The target is a bacterial L-2-amino-thiazoline-4-carboxylic acid hydrolase.

Target sequence: MNRPYKQGGKEETKGIMKEETVPKKEAMQQMRNMISRTALLHSAFTQTLIEELGEKKGKALALKAIKRYGGFVGQKARKRAEEKGLPFTRENFQDDLPSLGWHNREKVVVDGENRARVHTCYLAETWKELGTPEIGRLYCFVDQAKYETFNPELECVHTKNVLDGDPFCELTVRQRKK

Starting minibinder sequence: GVSAAETAELREIVEDAWAEVVERNPSFSHEEKAEKFREAVRENERLLGFTEDEKKVAREIAEEVVQ

Backbone model:
């Protein structure tokens, strides 16, 4: 039973080393899978609501639920800013989405306004694969809800959305007009 | 046209939209809330797939709600 005395202890060490790290490509695939599962869950709830209540009422309740979910996200972001003593500006809405899975995006300036373009959205890919992009489109209102909850003086607007047929999503966070 | 049952459904959706605007914008004036509400009704018409007849009924209900 004295296996530690073998010169082959490197096999045990290799197993330990393998368990301590994950290749980036594998981590990216795991993140994509989790993002896809979120899209599937939203679709399952929304389709069930539509089947039970009809298209209009089912979609309305799904949208209401999405806005509640965005509220939870916004509340967490607001609490984090408060804990750091930071003002509730757009720049201080932090730690919402992981960089893995949303890495294919860019900052642009359109008519003097800072916007974000998102070229890859694994949620949208999943809803398109399901053949129900209109159901997925309701989910996008999480962005509106989270920024409004973070700071009622802010609004998040999708100026372009791939689920509306645009080639990419484009979003801005701006001061609300009264 | 739009049946009595369908009108009741549209009324519920429109009234819920108003309630949400009121809840989320406590510091807005009535006119500011009304403007936000009209935007929400138009967005619901698109997202929920209202027919042209349903849009007319929903807008009539919205006018009743804001007065």
């Amino acid at each position: 039973m004295n296996r530690p005395y073998k010169q082959g202890g490197k096999e045990e060490t290799k197993g330990i080393m393998k368990e301590e790290t994950v290749p980036k490509k594998e981590a990216m695939q795991q993140m994509r899978n989790m993002i896809s599962r979120t899209a599937l869950l939203h679709s399952a709830f929304t389709q069930t609501l539509i089947e039970e209540l009809g298209e209009k009422k089912g979609k309305a309740l799904a949208l209401k639920a999405i806005k509640r979910y965005g509220g939870f996200v916004g509340q967490k972001a607001r609490k984090r800013a408060e804990e750091k003593g930071l003002p509730f500006t757009r720049e201080n809405f932090q730690d919402d989405l992981p960089s893995l899975g949303w890495h294919n995006r860019e900052k642009v300036v359109v008519d003097g306004e800072n916007r974000a373009r998102v070229h890859t959205c694994y949620l949208a890919e999943t809803w398109k694969e399901l053949g129900t992009p209109e159901i997925g489109r309701l989910y996008c209102f999480v962005d509106q809800a989270k920024y409004e909850t973070f700071n009622p003086e802010l609004e998040c607007v999708h100026t372009k959305n791939v689920l509306d047929g645009d080639p990419f999503c484009e979003l801005t966070v701006r001061q609300r007009k009264k | 046209g739009v049946s009595a049952a369908e009108t009741a459904e549209l009324r519920e959706i429109v009234e819920d939209a108003w309630a949400e605007v009121v809840e989320r914008n406590p510091s807005f004036s009535h006119e500011e809330k009304a403007e936000k509400f009209r935007e929400a009704v138009r967005e619901n018409e698109r997202l929920l797939g209202f027919t042209e007849d349903e849009k007319k009924v929903a807008r009539e209900i919205a006018e009743e709600v804001v007065q």

All structures and effects on binding described here are computed predictions, and none has been confirmed by experiment.

## Variant 1: position 40

Ala40→Trp, in the binder's second helix, is predicted to stabilize the complex. Alanine makes no steady contact with the target, whereas the indole reaches target Leu63, so the gain probably comes from burying more nonpolar surface. Neighboring contacts shift too: binder Lys36 gains a salt bridge to target Glu148, while binder Glu20 loses its bridge to target Lys67. This variant becomes the running best.

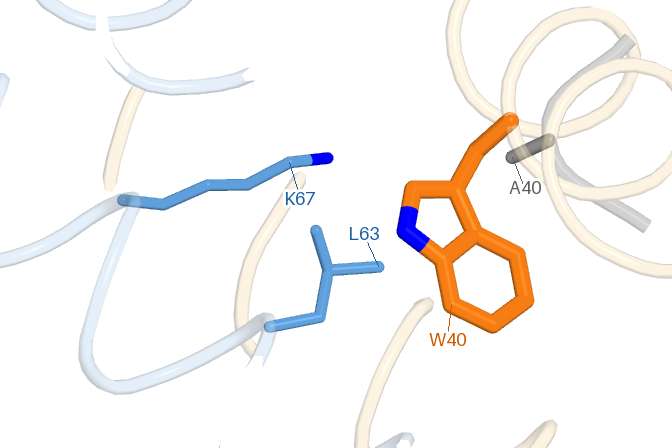
Ala40→Trp near target Leu63 and Lys67, with the old side chain in gray, the new one in orange and target residues in blue. Each close-up shows one of several predicted models, with close polar atoms joined by dashes; a bond that most other predictions lack is treated as absent in the text.

## Variant 2: position 39

With Glu39→Lys, predicted binding is stronger. The original glutamate on helix 2 lies close to target Glu155, placing like charges together. Lysine turns that likely repulsion into a salt bridge, a plausible source of the improvement. Lys39 joins Trp40 in the running best.

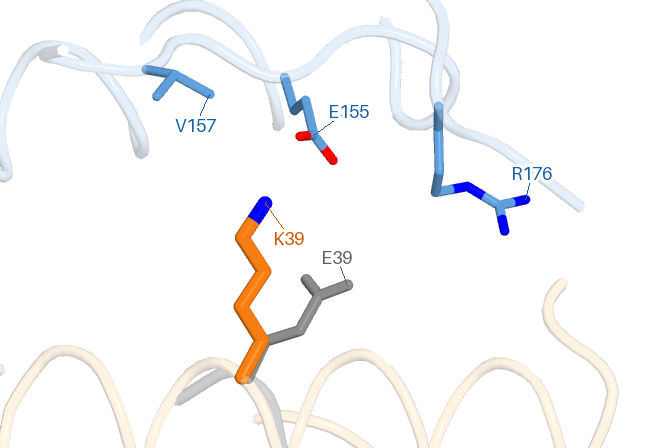
Glu39→Lys with target Glu155, Val157 and Arg176.

## Variant 3: positions 43 and 44

Glu43→Gln + Asn44→Leu gives a predicted gain. On helix 2, Glu43 hydrogen-bonds to target Gln144, whereas Gln43 rests against target Phe141. Leu44 only grazes target Leu63, which the asparagine contacted more fully, but binder Trp40 extends its contacts to target Lys67 and Phe141. Less polar side chains may suit this largely hydrophobic patch, although neither substitution can be credited separately. Both are carried into the running best.

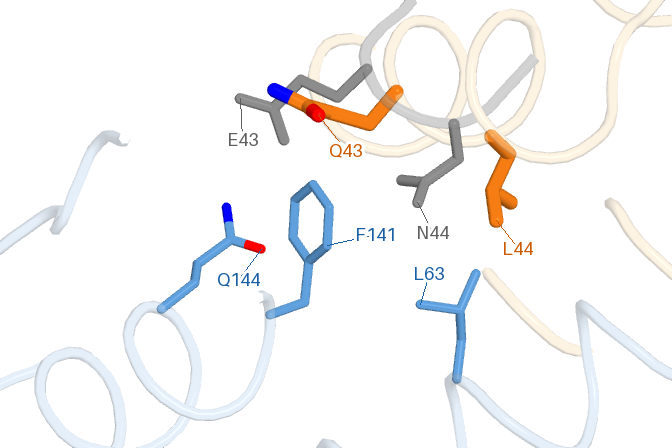
Glu43→Gln + Asn44→Leu with target Leu63, Phe141 and Gln144.

## Variant 4: position 40

The reversion Trp40→Ala is predicted to destabilize the complex. Alanine cannot replace the ring's contacts with target Leu63, Lys67 and Phe141, and the salt bridge from binder Lys39 to target Glu155 also disappears. The indole thus appears to support the surrounding interface as well as supplying its own contacts. Trp40 is retained.

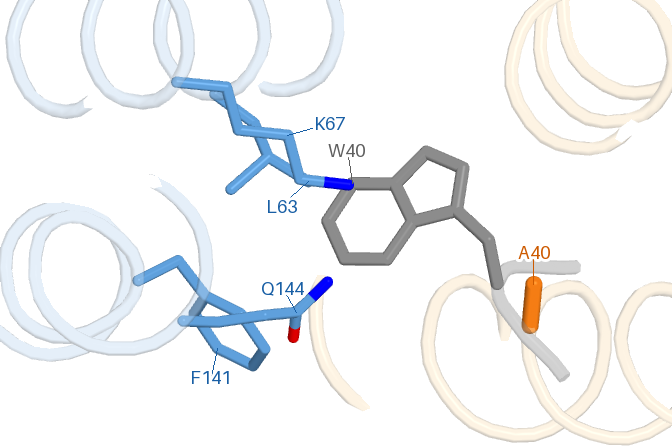
Trp40→Ala with target Leu63, Lys67, Phe141 and Gln144.

## Variant 5: positions 25 and 40

Asn25→Phe + Trp40→Met leaves predicted binding about the same. In the loop after helix 1, Phe25 lies against target Glu148 and Pro152, where asparagine had no steady partner. Met40 keeps only a marginal contact with target Lys67. The new loop contacts may offset the missing indole, but the pair does not separate these effects. Neither substitution is kept.

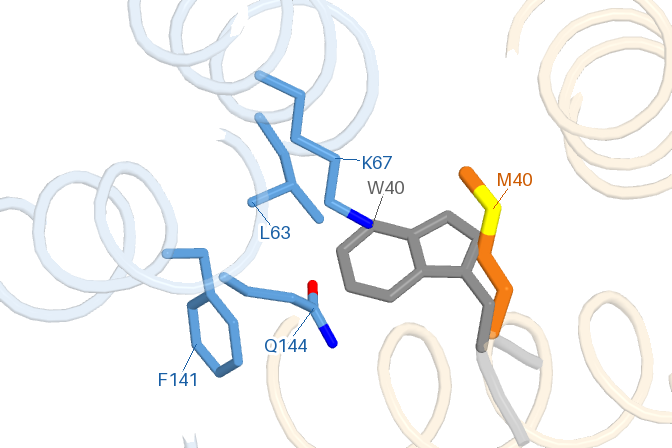
Trp40→Met with target Leu63, Lys67, Phe141 and Gln144.

## Variant 6: position 44

Leu44→Tyr has no clear effect on predicted binding. Tyrosine makes fuller contact with target Leu63 than leucine does, but binder Trp40 loses its contacts with target Leu63 and Phe141. The two rings seem to compete for the same surface, trading one interaction for another. The running best keeps Leu44.

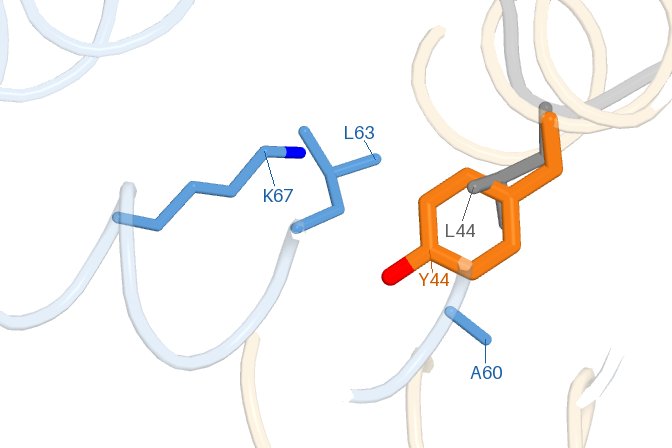
Leu44→Tyr with target Ala60, Leu63 and Lys67.

## Variant 7: positions 9 and 16

For Glu9→Lys + Asp16→Gln, both on helix 1, the result is a predicted loss. Residue 9 still lies against target Lys57 but now shares its charge. Gln16 stays in contact with target Lys64 without the salt bridge that aspartate formed. Removing acidic groups opposite this lysine-rich helix is a likely cause, though the share of each substitution is unknown. Both are discarded.

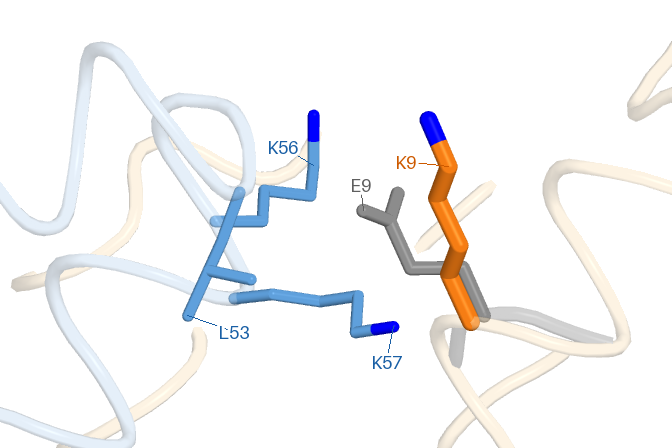
Glu9→Lys with target Leu53, Lys56 and Lys57.

## Variant 8: position 54

Predicted binding is weaker with Glu54→Ile. The glutamate, on helix 3, forms a salt bridge with target Lys56, whereas isoleucine is uncharged and scarcely reaches that residue. Losing the charge pair probably accounts for the difference, and Glu54 stays.

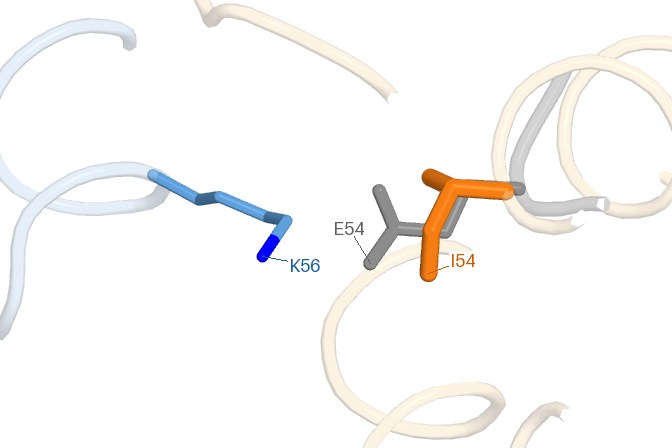
Glu54→Ile with target Lys56.

## Variant 9: position 9

Glu9→Asp produces essentially no predicted change. The shorter side chain preserves both the negative charge and the contact with target Lys57, and it adds a salt bridge to that lysine. Either acid appears adequate here, and the extra bridge brings no evident benefit. The running best is unchanged.

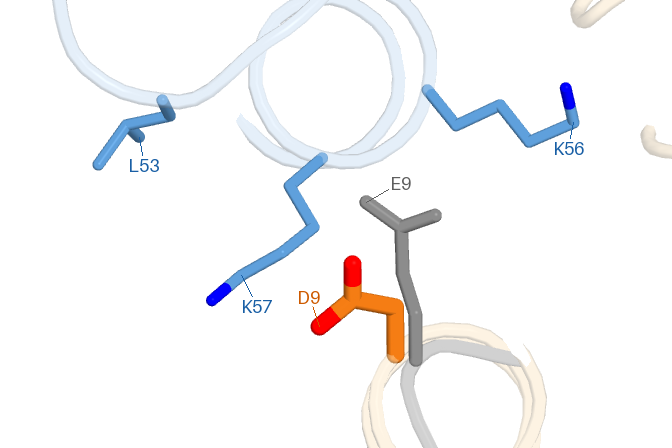
Glu9→Asp with target Leu53, Lys56 and Lys57.

## Variant 10: positions 36 and 40

Lys36→Arg + Trp40→Ala causes a large predicted loss. Ala40 again gives up the contacts with target Leu63, Lys67 and Phe141. On the same helix, Arg36 leaves lysine's partner, target Glu148, to pair with Glu155 and hydrogen-bond to the backbone of Lys177, which puts it near the positive charge of target Arg176. The loss exceeds that of Trp40→Ala alone, suggesting that arginine adds a cost, at least when the indole is absent. Neither is adopted.

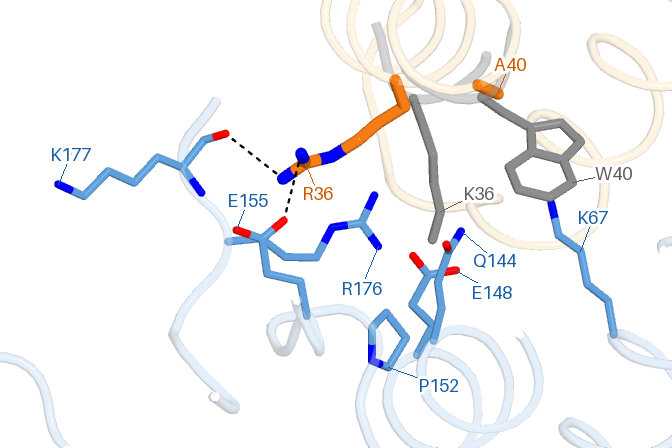
Lys36→Arg + Trp40→Ala with target Lys67, Gln144, Glu148, Pro152, Glu155, Arg176 and Lys177.

## Variant 11: position 8

Ala8→Lys is about neutral for predicted binding. Neither side chain at this helix 1 position makes steady contact with the target, which probably explains why the added charge is tolerated. The running best retains alanine.

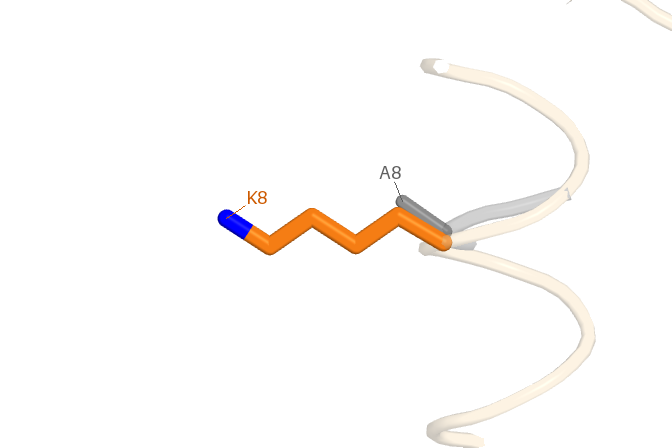
Ala8→Lys, with no target residue close enough to be drawn.

## Variant 12: positions 20 and 28

Glu20→Tyr + Phe28→Tyr weakens predicted binding. Glu20 on helix 1 only brushes target Lys64 and Lys67, whereas Tyr20 lies against Lys67 and Glu148 and hydrogen-bonds to the latter. In the loop, Tyr28 keeps the ring contacts with target Pro152 and Arg176 and adds hydrogen bonds to the Pro152 backbone and to Arg176.

These local additions do not explain the loss. It may arise elsewhere, since binder Glu9 and Ile13 lose contact with target Lys57, and binder Arg24 loses its hydrogen bond to the target's Lys67 backbone. The pair is not carried forward.

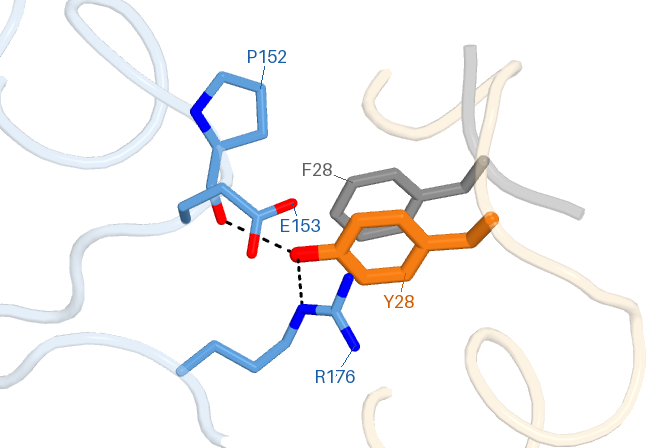
Phe28→Tyr with target Pro152, Glu153 and Arg176.

## Variant 13: position 36

Lys36→Leu is predicted to destabilize the complex. Leucine cannot maintain the salt bridge to target Glu148 and makes only slight contact with target Arg176. Binder Arg24 pairs with Glu148 instead, but this apparently does not compensate. Lys36 remains in place.

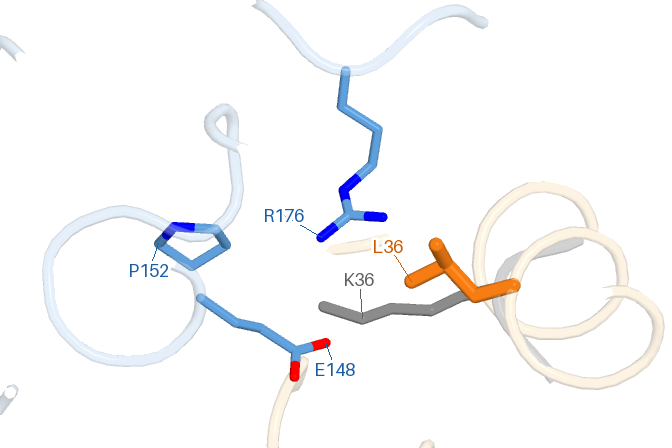
Lys36→Leu with target Glu148, Pro152 and Arg176.

## Variant 14: positions 12 and 48

With Glu12→Gln + Leu48→Glu, predicted binding is far weaker. The variant has no reliably predicted binding position, so its new contacts cannot be assigned. In the running best, Glu12 on helix 1 forms a salt bridge with target Lys57, and Leu48 on helix 2 rests against target Lys56 and Lys59. Neutralizing the first and charging the second may remove both an ion pair and nonpolar contact with the lysines' hydrocarbon stems. Either could dominate, and both are dropped.

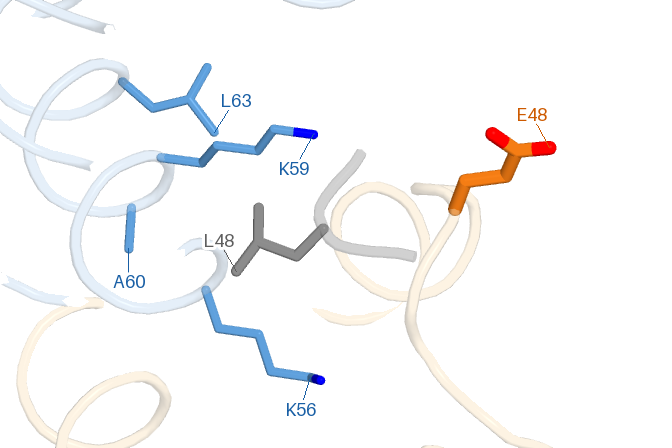
Leu48→Glu with target Lys56, Lys59, Ala60 and Leu63, the variant overlaid on the earlier design's pose.

## Variant 15: position 50

A predicted loss follows Phe50→Trp, in the loop between helices 2 and 3. Both rings lie against target Lys56, so the contacts offer no clear explanation. The larger indole may simply fit this site less well. Phe50 is kept.

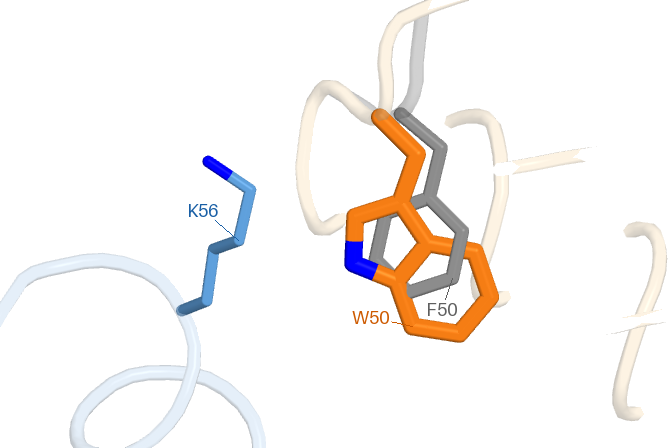
Phe50→Trp with target Lys56.

## Variant 16: positions 13 and 36

Ile13→Val + Lys36→Leu lowers predicted binding strength. On helix 1, the shorter valine still meets target Lys57 and Ala60 but no longer reaches Lys56. Leu36 again forfeits the salt bridge to target Glu148. Because Lys36→Leu is unfavorable by itself, the effect of valine remains uncertain. The running best takes neither.

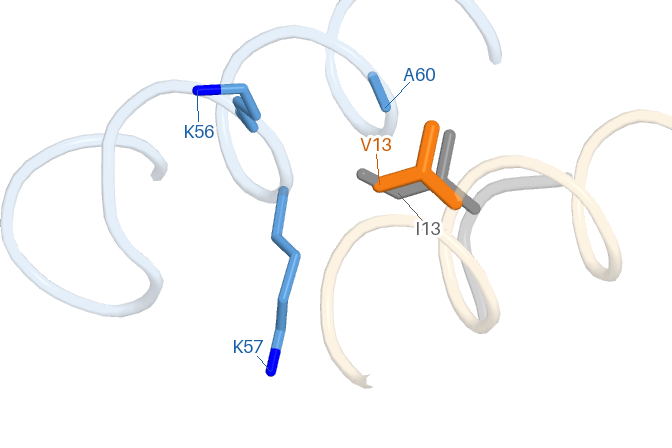
Ile13→Val with target Lys56, Lys57 and Ala60.

## Variant 17: positions 20 and 40

Glu20→Asp + Trp40→Ile yields weaker predicted binding. Asp20 loses glutamate's faint contacts with target Lys64 and Lys67. Ile40 only grazes target Lys67 and has none of the indole's contact with Leu63 or Phe141. The reversion to alanine points to position 40 as the likelier cause, although isoleucine is not examined alone. Both substitutions are set aside.

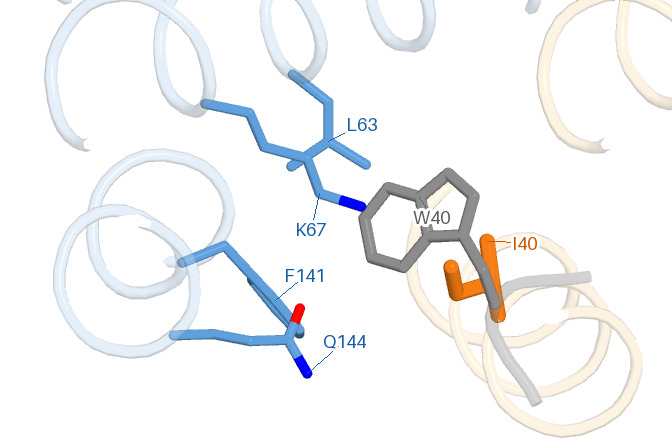
Trp40→Ile with target Leu63, Lys67, Phe141 and Gln144.

## Variant 18: position 54

Glu54→Tyr results in a predicted loss. The ring lies against target Lys56 but cannot reproduce the salt bridge. Together with the isoleucine result, this suggests that negative charge matters more here than contact area. Glu54 is retained.

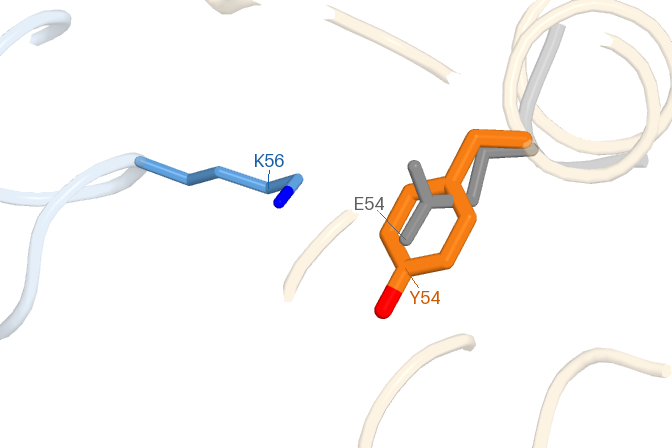
Glu54→Tyr with target Lys56.

## Overall best design

Variant 3 is the best design, carrying Glu39→Lys + Ala40→Trp + Glu43→Gln + Asn44→Leu, all on helix 2. Its predicted binding is far stronger than that of the starting design, and its interface is modelled with confidence.

Final sequence: GVSAAETAELREIVEDAWAEVVERNPSFSHEEKAEKFRKWVRQLERLLGFTEDEKKVAREIAEEVVQ

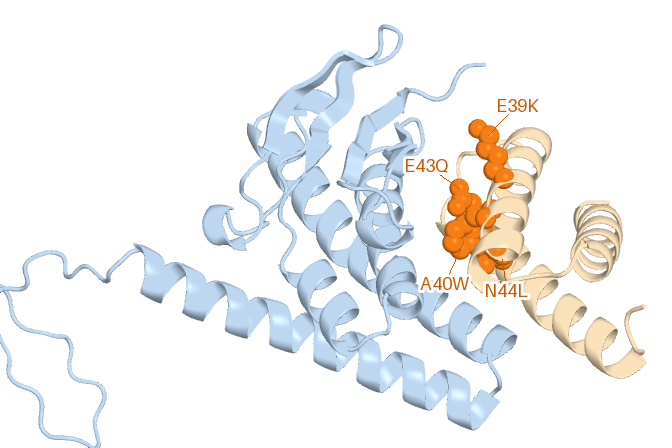
The final complex, with the target in pale blue, the binder in pale orange and side chains that differ from the start as orange spheres.

## What the predictions favor

The predictions favor a large aromatic residue at binder position 40, where tryptophan spans target Leu63, Lys67 and Phe141. Binder Leu47 covers the same hydrophobic patch and reaches target Leu138, though it is never varied. Gln43 and Leu44 are favored as a pair, and a further ring at position 44 adds nothing.

Around this patch, the predictions favor complementary charges. Binder Lys36 and Lys39 pair with target Glu148 and Glu155, while binder Glu54 pairs with target Lys56. Acidic residues at binder positions 9, 12 and 16 face target Lys57 and Lys64, although the evidence that their charge matters comes only from paired substitutions. Binder Ile13, Leu48 and Phe50 supply nonpolar contact around target Lys56.

The changes to avoid are shrinking Trp40 without compensation, placing an acid at position 39, enlarging Phe50, and exchanging the salt bridges at positions 36 and 54 for uncharged bulk. Removing the charge at position 12 while adding one at position 48 is strongly disfavored. Extra hydrogen bonds or salt bridges do not by themselves ensure a predicted gain, especially when existing contacts are lost.